Scientist: The starting design is an antibody Fv against the HicB-like antitoxin from Eubacteriales.

Target: MSLKEYMELPYSMSIIPDTVEGGFTVIFPELPGCMTCGDTIEEAVEMAMDAKKCWLEDAIEMGKKIPLP

Starting design: VH: QVQLQQSGAELVRPGTSVKISCKASGYLFQYLIYGWVKQRPGHGLEWIGDIYPKNGDTNYNEKFKGKATLTADTSSSTAYMQLSSLTSEDSAVYFCATSFNAKDYWGQGTTLTVSS VL: DIQMTQSSSSFSVSLGDRTTITCKASEDINNKLAWFQQKPGNAPRLLISGASTLKTGVPSRFSGSGSGKDYTLSITSLQTEDVATYYCQQTGTEDSTFGGGTKLEIK

In silico complex, binder last:
């Protein structure tokens, strides 16, 4: 399965307000360690999509098993 | 910010088991990966394994398979490492650690002494 | 299993000096390398990931470089608080391994 195909899969996304430092944390729970932060929801989600791409690229390159949603 | 608080020092006999705890602050516990590291005086650092509490997935250093068992309890925000069949070679300081927002966070360490 | 070698176990250096710590992998690790600092009685602290990416809160006098099998941690103006043991770690495989450590001492 290619990077493009994985990027189209319906991985879950959790958006969690950071009540201590402000802003938002975005997490892909099915992709362990795949998360990012941003000052606004829009920024955090945009950066999360880049983090998802990087996570999947690394996993494909290393031949690691990639969870399916 | 993440804070990790480990259980206190242990003095135990050979052949027994011990369970070391690592309690995390905050609400992100289940979404972070928790790693465990062994340090003996003069022997540097050894990676033991890690756990993803959301789904319970673990990875182990081959040297520690059969020695260490990693678990997590989301309701108490606590990761655990059990060490079995203890010998003097298991006497060390054990650290838990996690990563969030490009920064690492470590517990204070738990000293294990296995006395013969 | 990838072996990580830090050829010097200790250096004696003067405050304010530039110093360099090296780390060699047994095979190409494609910049999947981290550097840690550990002071006596404390947990390790991540300084650098990805061979050259400085982590939040780490002073800019620290830098990392290298590629392939050969990697370097540099401190451009040694301060008192930099006296510690430094470890490299390969992070590109599931059996992540540490180097043996390099201790910086004050002359």
């Amino acid at each position: 399965m290619s990077l493009k195909e994985y990027m189209e899969l319906p991985y879950s996304m959790s958006i969690i307000p950071d009540t201590v430092e402000g802003g938002f944390t975005v997490i892909f729970p099915e992709l362990p360690g795949c998360m990012t932060c941003g000052d606004t929801i829009e920024e955090a989600v945009e950066m999360a999509m880049d983090a998802k791409k990087c996570w999947l690229e690394d996993a494909i390159e290393m031949g690691k098993k990639i969870p399916l949603p | 910010q993440v804070q990790l608080q480990q259980s206190g020092a242990e003095l135990v006999r050979p052949g027994t088991s011990v369970k070391i705890s690592c309690k995390a602050s905050g609400y992100l516990f289940q979404y972070l990966i928790y790693g465990w590291v062994k340090q003996r005086p003069g022997h540097g650092l050894e990676w033991i394994g890690d756990i993803y509490p959301k789904n319970g997935d673990t990875n182990y250093n081959e040297k520690f398979k059969g020695k260490a068992t990693l678990t997590a309890d989301t309701s108490s925000s606590t990761a655990y490492m059990q060490l079995s069949s203890l010998t003097s070679e298991d006497s060390a300081v054990y650290f838990c650690a996690t990563s969030f927002n490009a920064k690492d966070y470590w517990g204070q360490g738990t000293t294990l002494t296995v006395s013969s | 299993d990838i072996q990580m070698t830090q050829s010097s176990s200790s250096f004696s250096v003067s405050l304010g000096d530039r110093t360099t710590i090296t780390c060699k992998a047994s095979e190409d690790i494609n910049n999947k390398l981290a550097w840690f600092q550990q002071k006596p009685g404390n947990a390790p602290r991540l300084l650098i990931s990805g061979a050259s990416t400085l982590k939040t809160g780490v002073p800019s006098r620290f830098s990392g470089s290298g590629s392939g099998k050969d990697y370097t941690l540099s401190i451009t103006s040694l301060q008192t608080e930099d006296v510690a043991t430094y470890y490299c770690q390969q992070t590109g495989t599931e059996d992540s391994t540490f180097g043996g450590g390099t201790k910086l001492e004050i002359k």

Numbering runs sequentially along each chain. How does it sit?

Colleague: VH covers a largely nonpolar patch of the target, from Ile16 and Ile27 across the Pro29–Pro32 loop to Met35. VL meets a helix bearing Asp58, Glu61 and Met62. All structures and binding changes here are computed predictions, not measurements.

Scientist: Take VH I33T and K54S with VL K32W. Ile33 touches target Pro32, Lys54 touches Pro29, and Lys32 pairs with Asp58 and rests on Met62.

Colleague: Predicted affinity decreases. The smaller VH residues only graze the prolines, and tryptophan lies against Asp58 and Met62 without a salt bridge. Either loss could matter. The starting design remains the template.

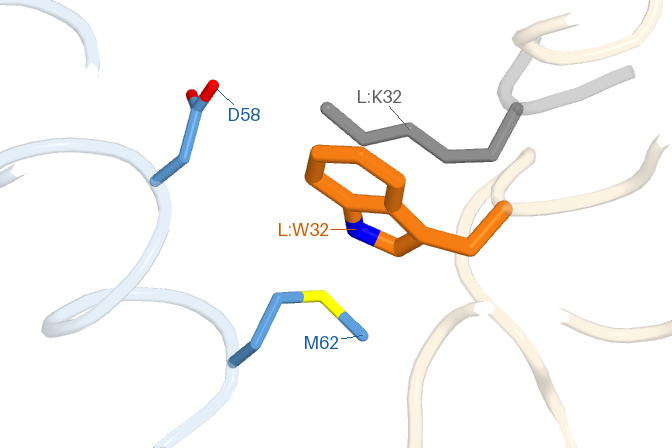
VL K32W beside target Asp58 and Met62, with the old side chain gray, the new one orange and target residues blue. Here and below, any dashes link polar atoms that lie close in one sampled model; some don't hold up in repeat predictions, and the text doesn't count them.

Scientist: What about VH Y31T, Y52R and F100Y? Tyr31 contacts target Ile16, Ile27 and Pro29. Tyr52 covers both prolines and hydrogen-bonds to Pro29's backbone, while Phe100 meets Thr25, Met35 and Cys37.

Colleague: This variant ranks far lower, with no reliable pose. Removing two rings and adding polarity probably suits this nonpolar surface poorly.

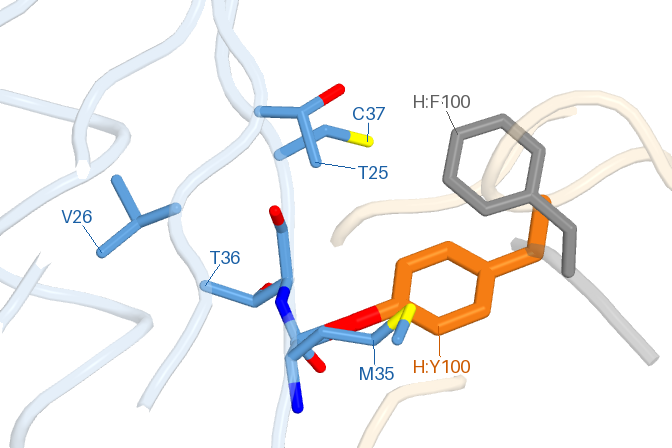
VH F100Y near target Thr25, Met35 and Cys37.

Scientist: And VH Y27L with Y52A? Tyr27 leans on target Ile16 and bonds to Pro17's backbone, and Tyr52 spans the prolines.

Colleague: Predicted affinity decreases sharply, and the placement is uncertain. Neither replacement has tyrosine's flat ring or hydroxyl, which may be why.

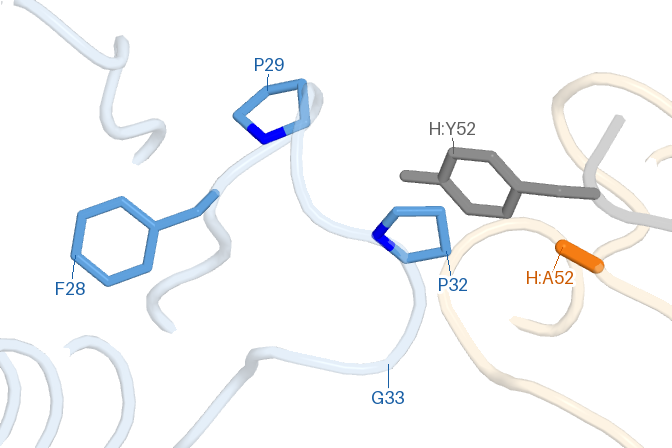
VH Y52A by target Pro29 and Pro32.

Scientist: Suppose VH F100H changes the ring over target Met35, and VL N30G removes the side chain bonded to Glu61.

Colleague: It ranks much lower and has no trustworthy pose. Histidine may be too polar for that patch, but glycine also forfeits a hydrogen bond and could loosen its loop.

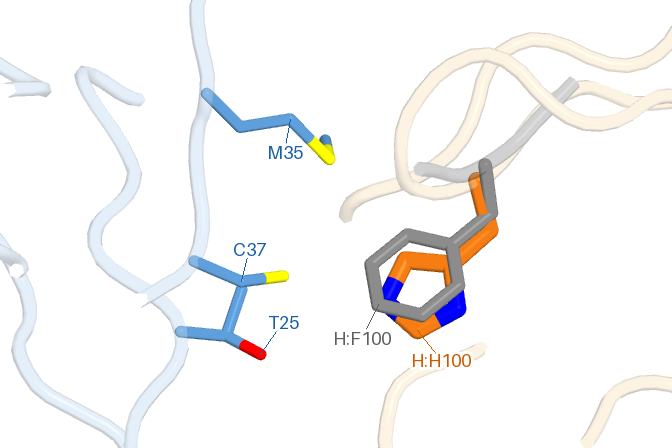
VH F100H, laid onto the template's pose, near target Thr25, Met35 and Cys37.

Scientist: How do VH Y27W and Y52V fare with VL N30K? The old residues touch target Ile16 and Pro17, the proline loop, and Glu61, respectively.

Colleague: There is a large decrease in predicted affinity, without a dependable pose. Lysine could in principle pair with Glu61, but valine probably cannot replace Tyr52's reach.

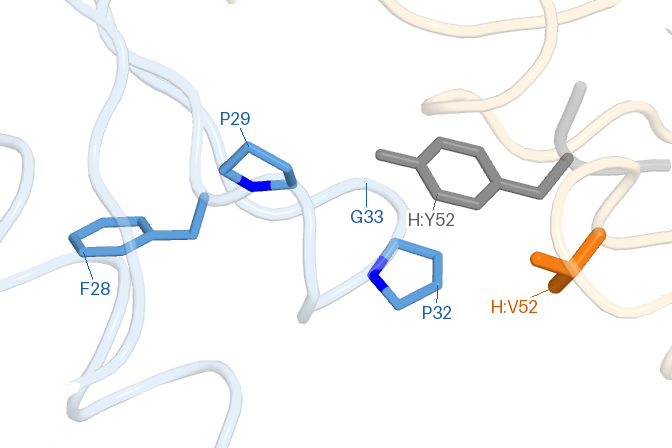
VH Y52V facing target Pro29 and Pro32.

Scientist: Consider VH Y27F, Y31I and Y52E, replacing the tyrosines along target Ile16, Ile27 and the prolines.

Colleague: The variant ranks far below the template, its position unresolved. Glutamate would put a charge against nonpolar rings, a plausible cost alongside the lost tyrosine contacts.

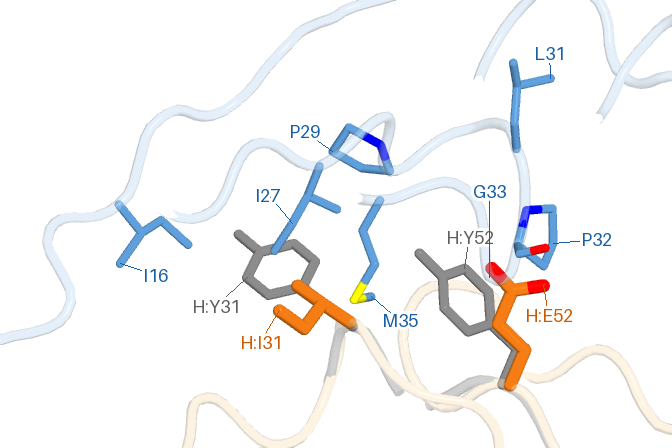
VH Y31I and Y52E, overlaid on the template's pose, near target Ile16, Ile27, Pro29 and Pro32.

Scientist: What of VH K54D and VL G92S? Lys54 lies on target Pro29, and Gly92 just brushes Met62.

Colleague: Predicted affinity decreases. Aspartate hardly reaches Pro29, probably for lack of lysine's long carbon chain, and serine finds no lasting partner. The binder shifts, gaining a backbone bond from VH Tyr31 to target Gly33 but losing Tyr27's and Tyr31's contacts with Ile16.

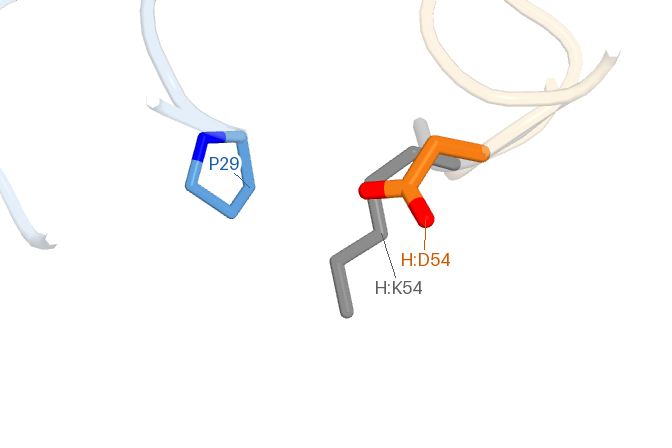
VH K54D next to target Pro29.

Scientist: Then VH L28I and Y52L? Leu28 touches target Ile16, and Tyr52 holds the proline loop.

Colleague: That ranks far lower, with no convincing pose. Leucine is hydrophobic, so nonpolar character alone may be insufficient at 52. Every mutation there so far has had company, though.

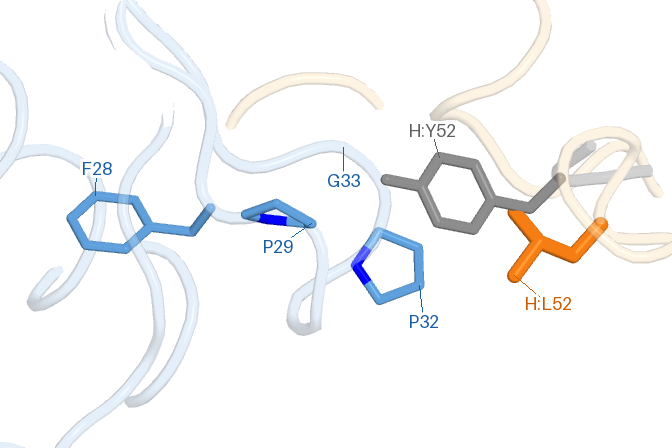
VH Y52L near target Pro29 and Pro32.

Scientist: VH Leu32 sits on target Met35, and VL Asn30 bonds to Glu61. What do L32V and N30S do?

Colleague: They decrease predicted affinity. Valine contacts Gly33 instead, and serine loses Glu61. The pose moves, adding backbone bonds to Gly33 while VH Tyr52 slips off Pro29's ring. The shorter side chains may leave too little support.

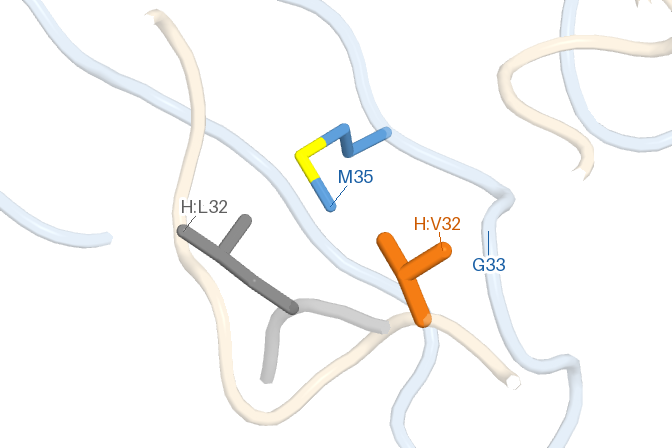
VH L32V with target Gly33 and Met35.

Scientist: How about VH Y27E and Y52I, at the tyrosines bonded to the backbones of target Pro17 and Pro29?

Colleague: Predicted affinity decreases steeply, and no pose is reliable. Isoleucine's side chain cannot hydrogen-bond, and glutamate is probably a poor neighbor for target Ile16.

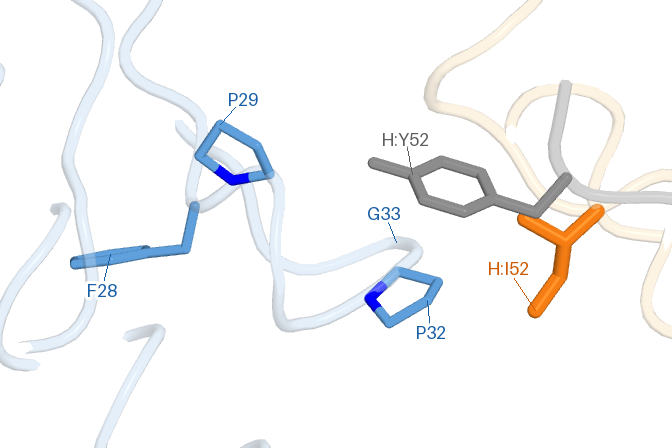
VH Y52I beside target Pro29 and Pro32.

Scientist: Take VH K54Y, S99D and F100M. Lys54 touches target Pro29, Ser99 has no regular partner, and Phe100 covers Thr25, Met35 and Cys37.

Colleague: This ranks higher and becomes the template. Tyr54 lies on Pro29 and Met100 on Met35. The binder shifts, so VH Tyr31 and Asn101 form backbone bonds with target Gly33, and Asn101 also bonds to Met35's backbone. Flexible methionine may permit that fit, and aromatic rings suit proline. These gains apparently outweigh Asp99's like charge near target Asp58 and the lost VL Asn30 bond, though no mutation can be credited alone.

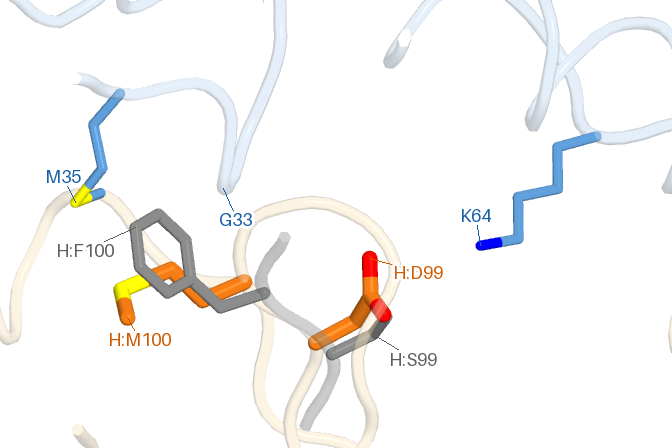
VH F100M and S99D, with the old binder laid onto the new pose, near target Gly33, Met35 and Lys64.

Scientist: From there, what about VH L28F and Y52F with VL S49H? Leu28 now touches target Thr25, Tyr52 still holds the proline loop, and framework Ser49 bonds to Glu61 and contacts Met62.

Colleague: Predicted affinity decreases greatly. Phe28 reaches Thr25, Ile27 and Met35, and His49 bonds to Asp58 and Glu61. However, Phe52 keeps only Pro32, and VH Asn101 loses its Met35 bond. The missing hydroxyl at 52 is a likely contributor, despite the added contacts.

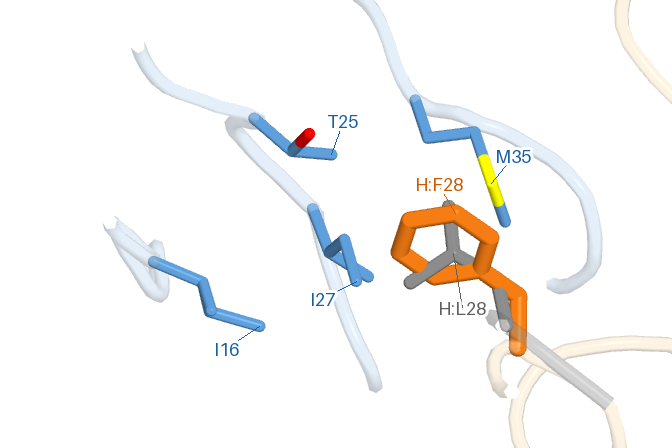
VH L28F among target Ile16, Thr25, Ile27 and Met35.

Scientist: And VH D99V with VL T91V? Asp99 is near target Asp58, while Thr91 touches Met62 and bonds to its backbone.

Colleague: The pair ranks lower. Val99 removes the like charge but scarcely meets Gly33. Val91 retains the Met62 contact without the hydrogen bond, and VL Lys32 loses a bond to Ile60's backbone. Threonine and valine are similar in shape, so the hydroxyl may matter.

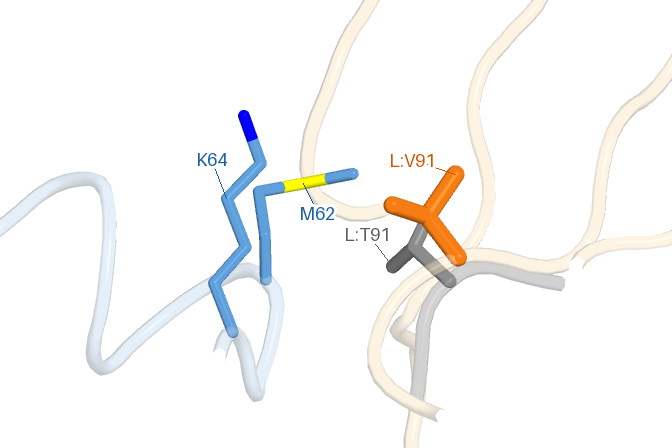
VL T91V by target Met62 and Lys64.

Scientist: VH Phe and Leu come in with L32F and A102L. Leu32 only skims target Gly33 and Met35, and Ala102 touches Asp58. What happens?

Colleague: Predicted affinity increases, and both mutations join the template. Phe32 settles onto Gly33 and Met35, while Leu102 extends to Cys54 as well as Asp58. The larger nonpolar side chains probably fill spare room. VH Asp99 also no longer sits close to Asp58.

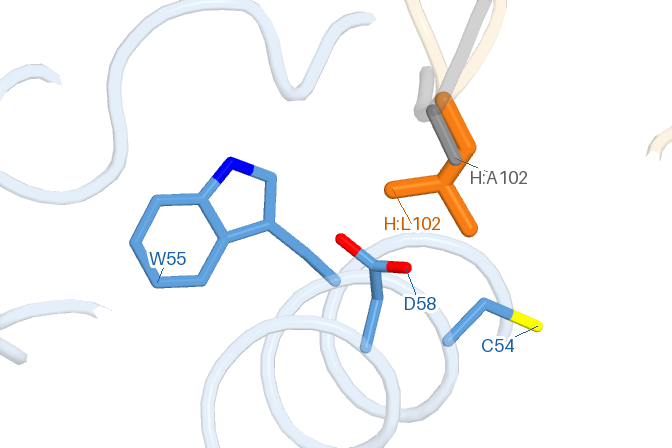
VH A102L against target Cys54, Trp55 and Asp58.

Scientist: What about VH Y31F and I33V with VL T53I? Tyr31 contacts target Ile27, Pro29 and Gly33, Ile33 touches Pro32, and Thr53 bonds to Glu61.

Colleague: It ranks below the template. Both VH replacements keep their contacts, but Ile53 merely rests on Glu61, and VL Ser49 loses its bond there too. Depriving that carboxylate of hydrogen-bond donors is a plausible cost.

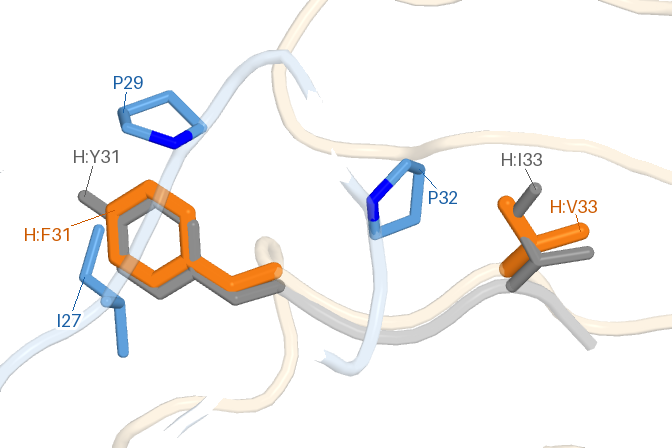
VH Y31F and I33V near target Ile27, Pro29 and Pro32.

Scientist: And VH I33L with VL G92H? Ile33 rests on target Pro32, and Gly92 grazes Met62 and Gly63.

Colleague: This variant ranks higher, making it the new template. Leu33 still touches Pro32, and His92 has no consistent target contact. Leucine might fit the proline better, but the contacts don't explain the gain.

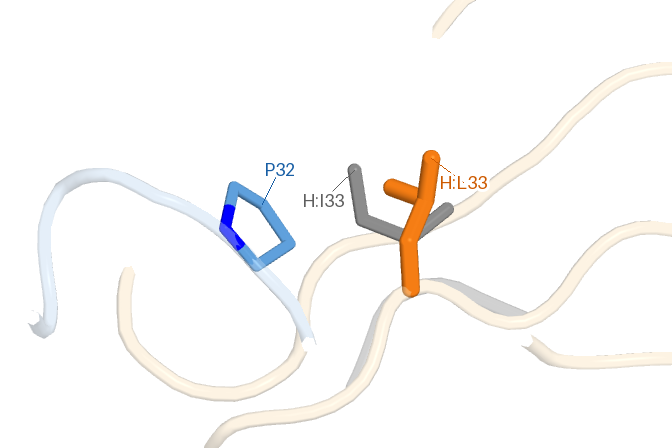
VH I33L alongside target Pro32.

Scientist: Consider VH Y31F with VL S49R and T91I. Tyr31 meets target Ile27, Pro29 and Gly33, Ser49 bonds to Asp58 and Glu61, and Thr91 bonds to Met62's backbone.

Colleague: Predicted affinity decreases substantially. Phe31 preserves its contacts. Arg49 makes a salt bridge with Asp58, but gives up Glu61 and approaches the target's positive Lys64. Ile91 touches Met62 without bonding. Small hydroxyl side chains seem better suited to this helix.

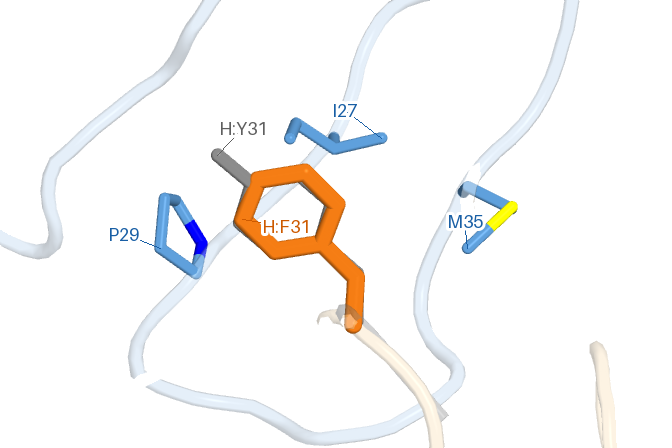
VH Y31F with target Ile27, Pro29 and Met35.

Scientist: What do VH L33V and D99V give? Leu33 lies on target Pro32, and Asp99 lightly touches Gly33.

Colleague: A much lower rank. Val33 still meets Pro32, and Val99 has no stable partner. Each valine also appears in an earlier lower-ranked variant, but such small contact changes don't account for this drop.

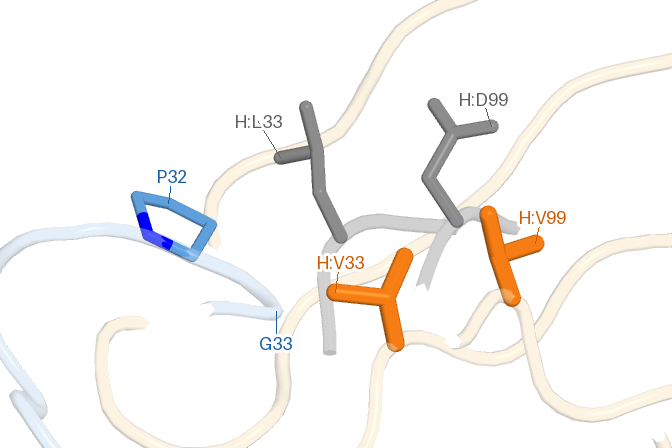
VH L33V and D99V near target Pro32 and Gly33.

Scientist: Which design is best overall?

Colleague: The template carrying VH L32F, I33L, K54Y, S99D, F100M and A102L with VL G92H. It ranks far above the start, with a confidently predicted interface.

Final design: VH: QVQLQQSGAELVRPGTSVKISCKASGYLFQYFLYGWVKQRPGHGLEWIGDIYPYNGDTNYNEKFKGKATLTADTSSSTAYMQLSSLTSEDSAVYFCATDMNLKDYWGQGTTLTVSS VL: DIQMTQSSSSFSVSLGDRTTITCKASEDINNKLAWFQQKPGNAPRLLISGASTLKTGVPSRFSGSGSGKDYTLSITSLQTEDVATYYCQQTHTEDSTFGGGTKLEIK

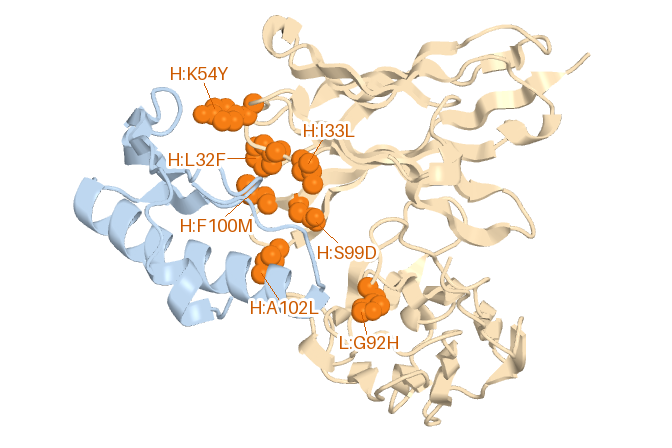
The final complex, with the target pale blue, the binder pale orange and side chains that differ from the start as orange spheres.

Scientist: So what does this target want?

Colleague: The predictions favor aromatic and nonpolar cover for its proline loop and neighboring strands. VH Tyr31, Tyr52 and Tyr54 surround Pro29, Leu33 meets Pro32, and Phe32 and Met100 cover Met35. VH Tyr31 and Asn101 add backbone bonds to Gly33, while Tyr27 and Leu28 hold the edge at Ile16, Asp18 and Thr25.

On the target's helix, they favor VH Leu102 against Cys54, and polar VL partners: Ser49 and Thr53 for Glu61, Lys55 for Asp58, and Thr91 for Met62's backbone.

They argue against replacing VH Tyr52, since every variant doing so ranks far lower. They also disfavor short side chains at VH 32, 33 and 54, valine at VH 99, and losing the hydroxyls at VL 49, 53 and 91. Because the mutations come in groups, each single-position preference remains an inference.